Minibinder design against Stage 0 sporulation protein M

An exposed tyrosine, able to offer both an aromatic face and a hydrogen bond, marks this site on Stage 0 sporulation protein M from Kurthia. The target sequence may represent a single domain, and the binder is an 80-residue miniprotein. Every structure and binding effect described here is computed, not measured.

Target: MYTTKIVKDEMEITTIVDQAEVAFGENLSGTVYIEGCEDEAKIDFIQLEVVRKDRITGDEKTLLKHDIQMVGNVKSKQAEMIVFEIVPDDRWMEEPTTSELILRTSLQLFGEEIMRAEDNFVYNNQ

Starting binder: SGEERRIRAALERIRLEMLETMTPSMSSLIRRGHSNPAEYKARFLGIFDKFREARDRGDVAGAEAAKRQVEAVAAEVARA

Modelled complex:
Amino acid sequence: MYTTKIVKDEMEITTIVDQAEVAFGENLSGTVYIEGCEDEAKIDFIQLEVVRKDRITGDEKTLLKHDIQMVGNVKSKQAEMIVFEIVPDDRWMEEPTTSELILRTSLQLFGEEIMRAEDNFVYNNQ
Amino acid sequence: SGEERRIRAALERIRLEMLETMTPSMSSLIRRGHSNPAEYKARFLGIFDKFREARDRGDVAGAEAAKRQVEAVAAEVARA
């Protein structure tokens, strides 16, 4: 199970992926949960990135950025759920023995340093 | 570690179980092109707010009840 969390003050952002091993041709899908956010105007952005990282050198190549769009709703400001689907491309198959795929969640609040949480996922090349 | 730590740990476990139930349910609705995924989203979030209220009280039984309501909605989605 893929689960990552960013905690800032009372706000928690949880990213859950449906399948941490993504079958060839299938989308990387899941949900971003936001809770404890009392003022959506404080958030500059929440972004998902698919990154290929060299296992030896640590060099990273961003393959895709996916913005999480906040939808204002007074009733749901304490908790929000945003479904995402990320379509793979041929680059997800490149360098499978020397690199790893990472899904990274980034949170930028105005006037603060960017916060990140990430973990590996697998894209099966069959 | 006191009684409060044990309650907090139980509540966090229940929270994750609820999120792990809601996530594939919502993904399934979107993938199937269901005509009204927003209604199910609102139901899940309404139940999650009940969980959050129970958590604020330290009410593990109330949190478990909310989790069971999420499971019931997820079962409904699976049959939709």
């Amino acid at each position: 199970m893929y689960t990552t969390k960013i905690v800032k003050d009372e706000m928690e952002i949880t990213t859950i992926v449906d399948q941490a091993e993504v079958a060839f041709g299938e989308n990387l899908s899941g949900t971003v949960y936001i809770e404890g956010c009392e003022d959506e105007a404080k958030i500059d952005f929440i972004q998902l990135e698919v990154v290929r990282k060299d296992r030896i050198t640590g060099d990273e190549k961003t393959l895709l950025k996916h913005d999480i769009q906040m939808v204002g709703n007074v009733k749901s400001k304490q908790a929000e759920m945003i479904v995402f689907e990320i379509v793979p491309d041929d680059r997800w198959m490149e360098e499978p023995t020397t690199s790893e795929l990472i899904l990274r969640t980034s949170l930028q609040l105005f006037g603060e340093e960017i916060m990140r949480a990430e973990d590996n996922f697998v894209y099966n090349n069959q | 570690s006191g009684e409060e730590r044990r309650i907090r740990a139980a509540l966090e476990r229940i929270r994750l179980e609820m999120l792990e139930t809601m996530t594939p349910s919502m993904s399934s609705l979107i993938r199937r092109g269901h005509s009204n995924p927003a209604e199910y989203k609102a139901r899940f979030l309404g139940i999650f707010d009940k969980f959050r209220e129970a958590r604020d009280r330290g009410d593990v039984a109330g949190a478990e009840a909310a989790k069971r309501q999420v499971e019931a909605v997820a079962a409904e989605v699976a049959r939709a």

Initially, the binder's first helix lays Leu19, Met22 and Thr23 around that tyrosine, target Tyr33, on a surface of beta strands. The second helix reaches target Glu35 and the stretch from Gln78 to Met81. Each candidate is compared with the parent, the best design up to that point.

According to the structural model, Leu45→Ala/Arg52→Gly greatly decreases binding. Binder position 45 gives up target Ala79, Glu80 and Met81 for Ser76, while position 52 loses its salt bridge to target Glu35. The binder shifts. Both swaps remove bulk from the second helix, and glycine may also destabilize it, but their effects cannot be separated.

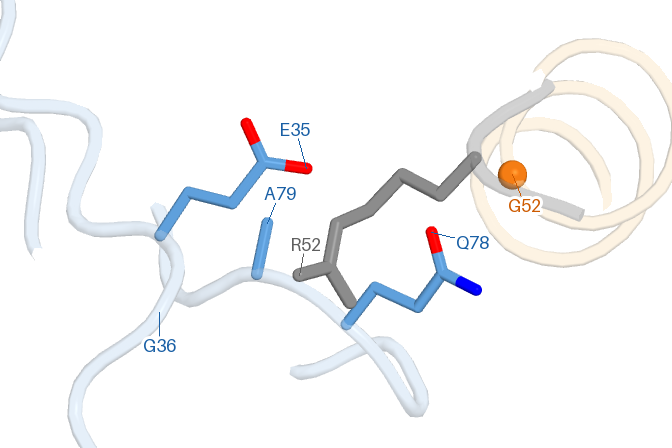
Arg52→Gly near target Glu35 and Gln78, with the old side chain gray, the new one orange and target residues blue. In every panel, a dashed line is a polar contact in that particular model; the text goes by what most predictions agree on, which may be fewer bonds.

With Leu45→Phe, the binder is expected to bind far less tightly. The ring meets the same target residues as leucine, Ala79, Glu80 and Met81, but elsewhere binder Met22, Thr23 and Phe48 lose contact with target Tyr33, Thr31 and Ala79, respectively. The rigid ring may disturb how both helices sit.

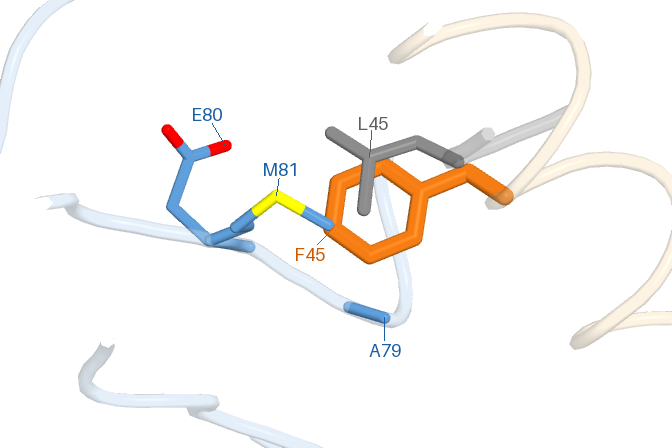
Leu45→Phe beside target Ala79, Glu80 and Met81.

Against the target, Lys41→Met makes for a worse predicted binder. Lysine forms a salt bridge with target Glu80 and a hydrogen bond to the backbone of Met81. Methionine rests against target Val74 and Met81 but makes neither polar interaction, suggesting that nonpolar contact alone is a poor substitute here.

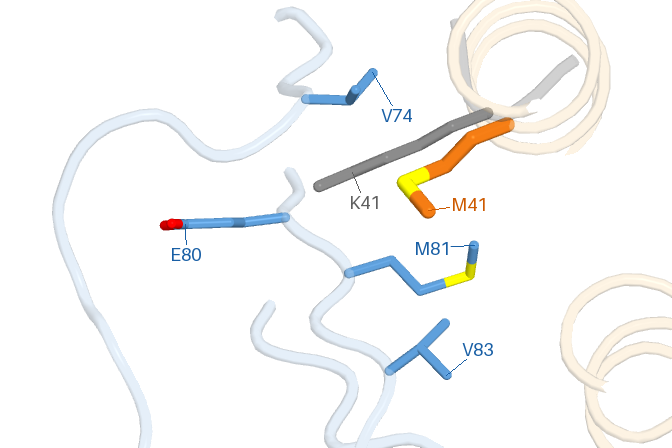
Lys41→Met among target Val74, Glu80 and Met81.

Assuming the binder acquires Ile30→Val, the complex is predicted to be more stable. Either side chain touches target Val83, and binder Phe48 actually loses contact with target Glu35 and Ala79, so the contacts do not explain the gain. The shorter side chain may simply fit more easily. This candidate becomes the parent.

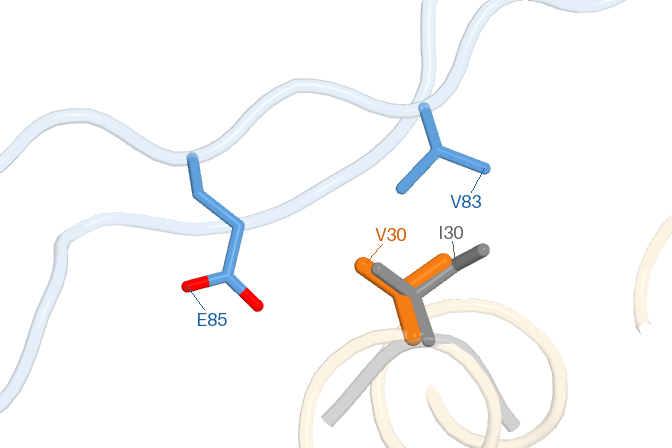
Ile30→Val near target Val83 and Glu85.

The computed effect of Arg52→Tyr on binding is negative. In this parent, binder Arg52 hydrogen-bonds to target Tyr33. Tyrosine keeps that bond, adds one to target Glu35 and lies against Glu35, Gln78 and Ala79. The richer contacts leave the decline unexplained, and the swap is dropped.

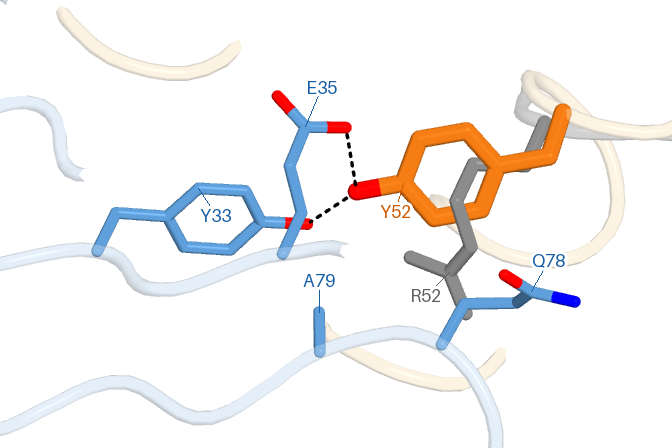
Arg52→Tyr among target Tyr33, Glu35, Gln78 and Ala79.

For Pro37→Ala, the takeaway is that predicted binding holds about steady. Neither residue makes lasting contact with the target from this position in the second helix, so the parent stays as it is.

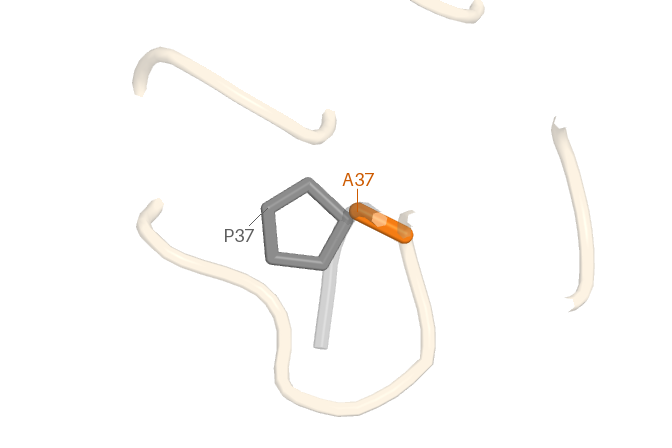
Pro37→Ala, with no target residue close enough to be drawn.

In the structural model, Thr23→Asn/Pro24→Asn sharply decreases binding. Binder Thr23 nestles against target Ile16, Gly30 and Thr31, hydrogen-bonding to the last. Asparagine adds bonds to target Asp18 and the Thr31 backbone but loses Gly30, while binder position 24 only grazes target Asp18 either way. Burying a more polar group may be costly, or losing proline may alter the helix.

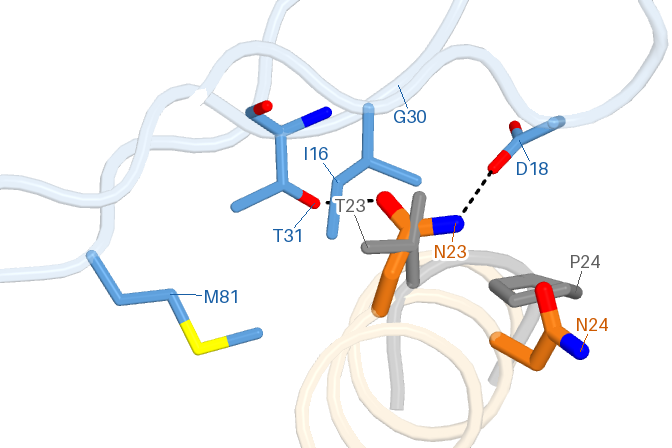
Thr23→Asn/Pro24→Asn near target Ile16, Asp18, Gly30 and Thr31.

With Ser27→Pro, the binder is expected to bind less tightly. Serine's hydrogen bond to target Asp18 gives way to nonpolar contact with Val83, and binder Thr23 switches its hydrogen bonding from target Thr31 to Tyr33. The missing hydroxyl is a plausible cause, and proline may also strain the first helix.

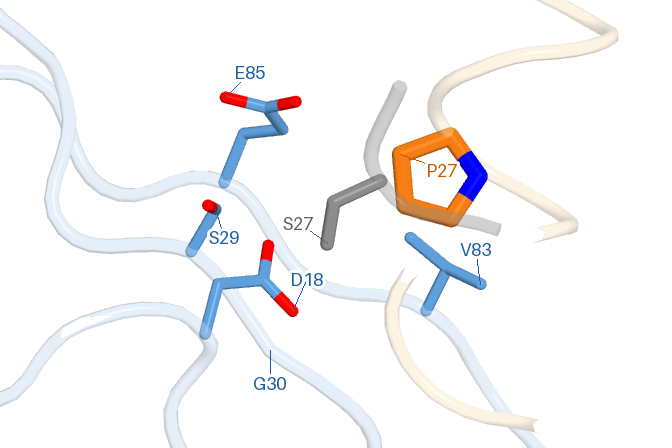
Ser27→Pro near target Asp18 and Val83.

Leu45→Phe, now on the Val30 parent, makes for a much worse predicted binder. Here leucine only brushes target Tyr33 and Met81, whereas phenylalanine engages Ala79, Glu80 and Met81. Yet binder Thr23 again loses target Thr31, and binder Phe48 leaves target Tyr33. As before, the ring seems to be accommodated at the expense of other contacts.

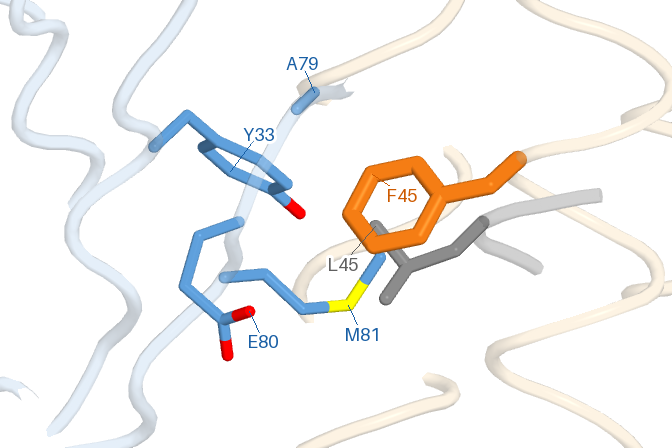
Leu45→Phe near target Tyr33, Ala79, Glu80 and Met81.

If the binder acquires Met22→Ile/Ser27→Gly, the modelled complex is far less stable. Binder position 22 still touches target Met81, but binder Met26 no longer does, and glycine cannot keep serine's bond to target Asp18. Both new residues are also poorer helix formers than those they replace, so either could contribute.

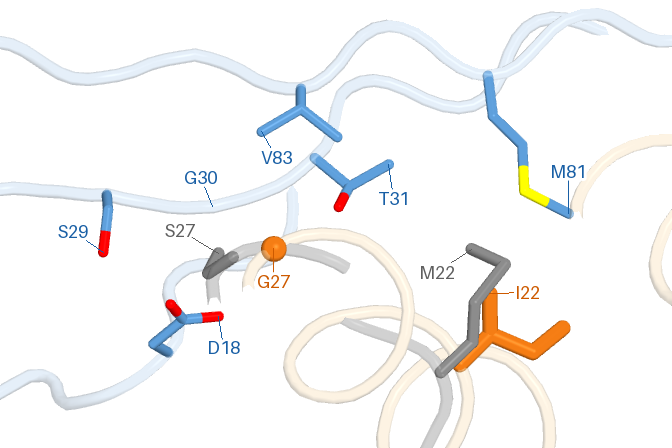
Met22→Ile/Ser27→Gly near target Asp18, Met81 and Val83.

The predicted effect of Lys41→Gln/Arg52→Met on binding is positive. Glutamine gives up the salt bridge to target Glu80, keeps the bond to the Met81 backbone, and adds bonds to Asn73 and the Val74 backbone. Methionine trades arginine's bond to target Tyr33 for contact with Gln78, while binder Leu19 and Thr23 now hydrogen-bond with Tyr33. Glutamine's amide, both donor and acceptor, plausibly suits this loop, though neither swap can be credited alone. The pair carries forward in the new parent.

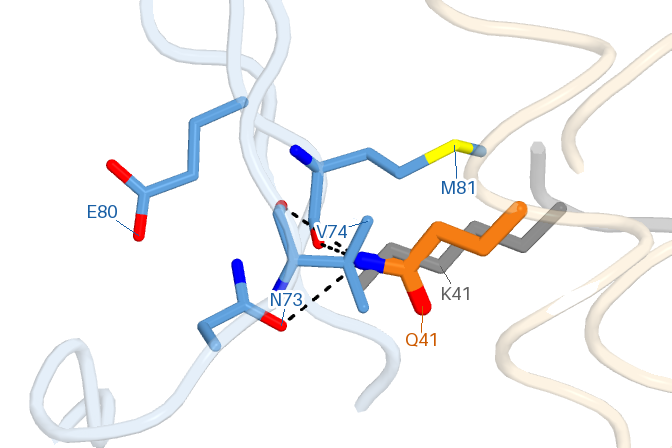
Lys41→Gln among target Asn73, Val74, Glu80 and Met81.

The takeaway for Ala38→Leu/Arg55→Lys is that computed binding barely changes. Leucine makes fuller contact with target Val74 than alanine does, while lysine fails to keep arginine's salt bridge to target Glu35. A gain and a loss may cancel, or both may be minor. Neither swap is kept.

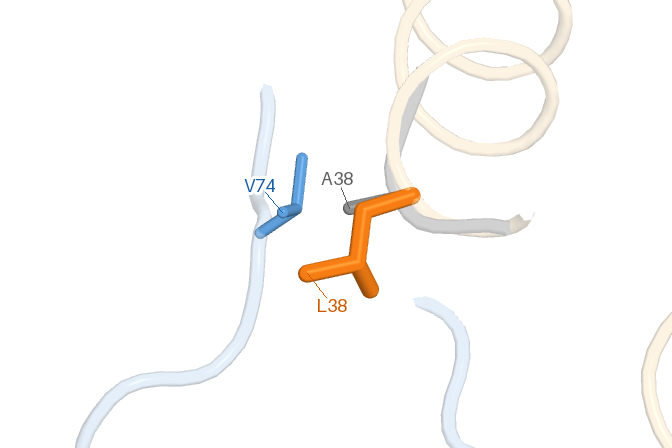
Ala38→Leu beside target Val74.

According to the model, Glu12→Ala/Glu20→Ser decreases binding. Binder position 12 loses its salt bridge to target Lys5, and position 20 largely withdraws from target Met1, which binder Leu16 now touches. The lost charge pair is a reasonable suspect, but it is not tested separately.

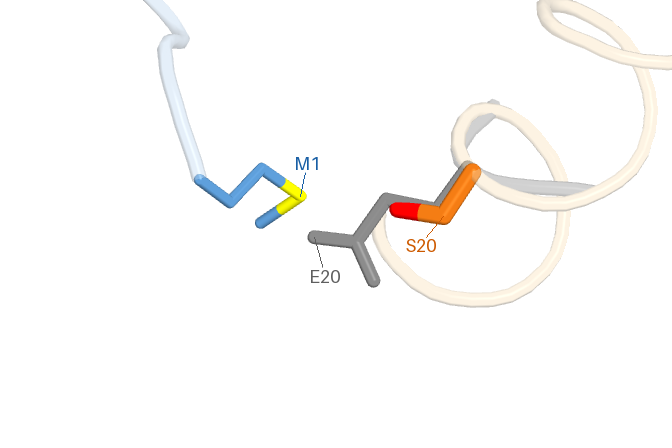
Glu20→Ser beside target Met1.

With Leu19→Ile/Asp49→Ser, the binder is expected to bind much less tightly. Isoleucine keeps target Ile16 and Tyr33 but loses Thr14 and the backbone hydrogen bond with Tyr33. In this parent, binder Asp49 bonds to target Ser76 and the backbone of Lys77 and Gln78, whereas serine scarcely reaches Lys77. Binder Gln41 and Leu45 also leave target Val74, so both helices lose contacts.

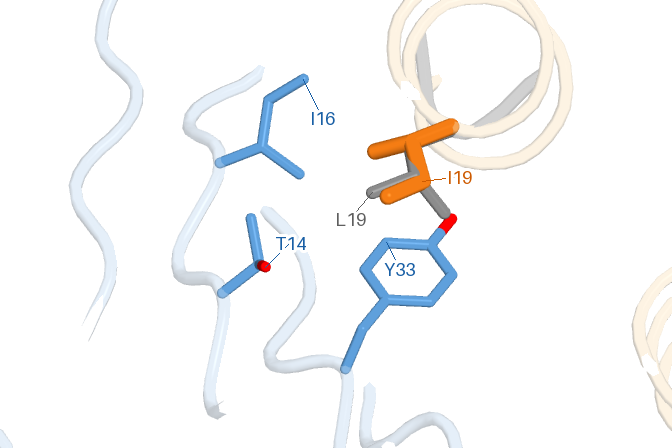
Leu19→Ile near target Thr14, Ile16 and Tyr33.

Against the target, Leu19→Thr makes for a far worse predicted binder. Threonine retains target Ile16 and Tyr33, including the backbone bond, but like isoleucine it misses Thr14. Binder Gln41 also loses its bond to target Asn73. This lone swap suggests that leucine's reach and nonpolar bulk matter, and that branching close to the backbone fits poorly.

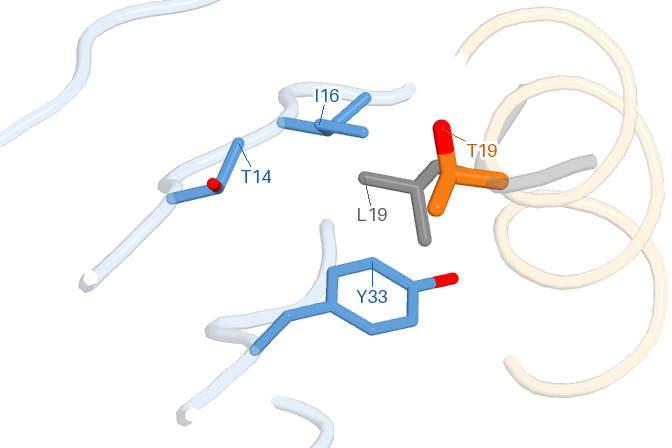
Leu19→Thr near target Thr14, Ile16 and Tyr33.

Assuming the binder acquires Ser27→Arg, the complex is predicted to be less stable. Arginine turns the hydrogen bond with target Asp18 into a salt bridge, but binder Thr23 loses target Thr31 and binder Gln41 loses target Asn73. Together with the proline and glycine candidates, this suggests that the position needs both small size and a hydrogen-bond donor.

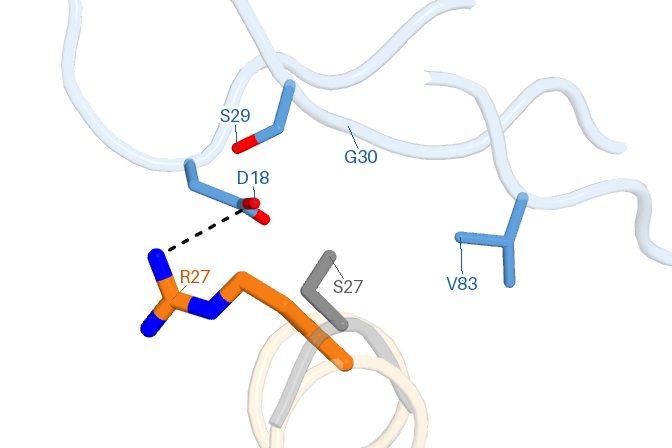
Ser27→Arg near target Asp18 and Val83.

The modelled effect of Phe48→Lys/Asp49→Ala on binding is negative. Lysine gains a salt bridge to target Glu35, which phenylalanine only leans against, and also reaches Ala79. Alanine abandons all of aspartate's bonds to the target's Ser76–Gln78 loop, and binder Gln41 and Leu45 again leave target Val74. That recurring loss suggests that Asp49 holds the loop against the second helix, although it is never swapped alone.

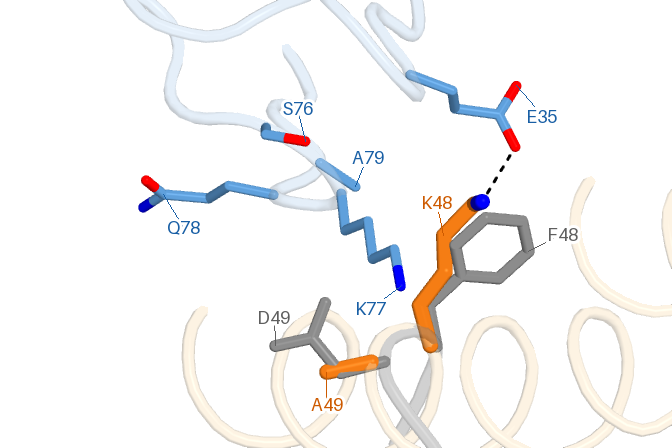
Phe48→Lys/Asp49→Ala near target Glu35, Ser76, Lys77, Gln78 and Ala79.

The best design overall carries Ile30→Val/Lys41→Gln/Arg52→Met. It is predicted to bind far better than the starting binder, and its interface is modelled with confidence.

Final binder: SGEERRIRAALERIRLEMLETMTPSMSSLVRRGHSNPAEYQARFLGIFDKFMEARDRGDVAGAEAAKRQVEAVAAEVARA

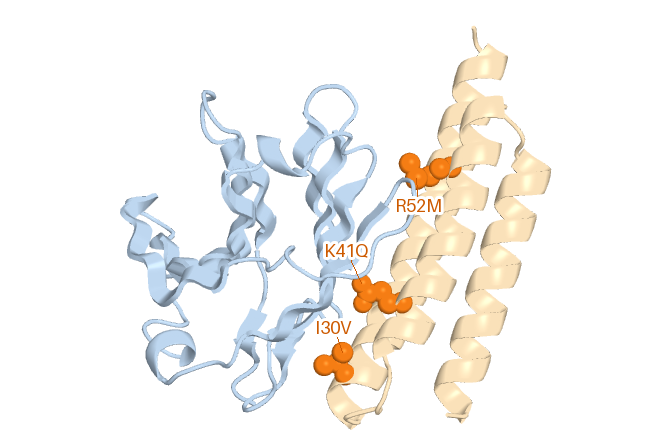
The final complex, with the target pale blue, the binder pale orange and the side chains that differ from the start as orange spheres.

On the binder's first helix, the predictions favor a close fit to the target's strands. That means leucine at 19 spanning target Thr14, Ile16 and Tyr33, a small hydroxyl at 27 for target Asp18, and valine over isoleucine at 30 against target Val83. Evidence from paired swaps also supports keeping binder Met22 and Thr23 beside target Tyr33, and an acid at 12 opposite target Lys5.

On the second helix, they favor hydrogen bonds to the target's Asn73–Gln78 loop from binder Gln41 and Asp49, with leucine at 45 between them and flexible methionine at 52 against target Gln78. Of these, only Leu45 is backed by a lone swap. The predictions argue against aromatic rings at binder positions 45 and 52, methionine at 41, threonine at 19, and proline or arginine at 27. Extra hydrogen bonds and salt bridges appear to help this interface only when the surrounding fit survives.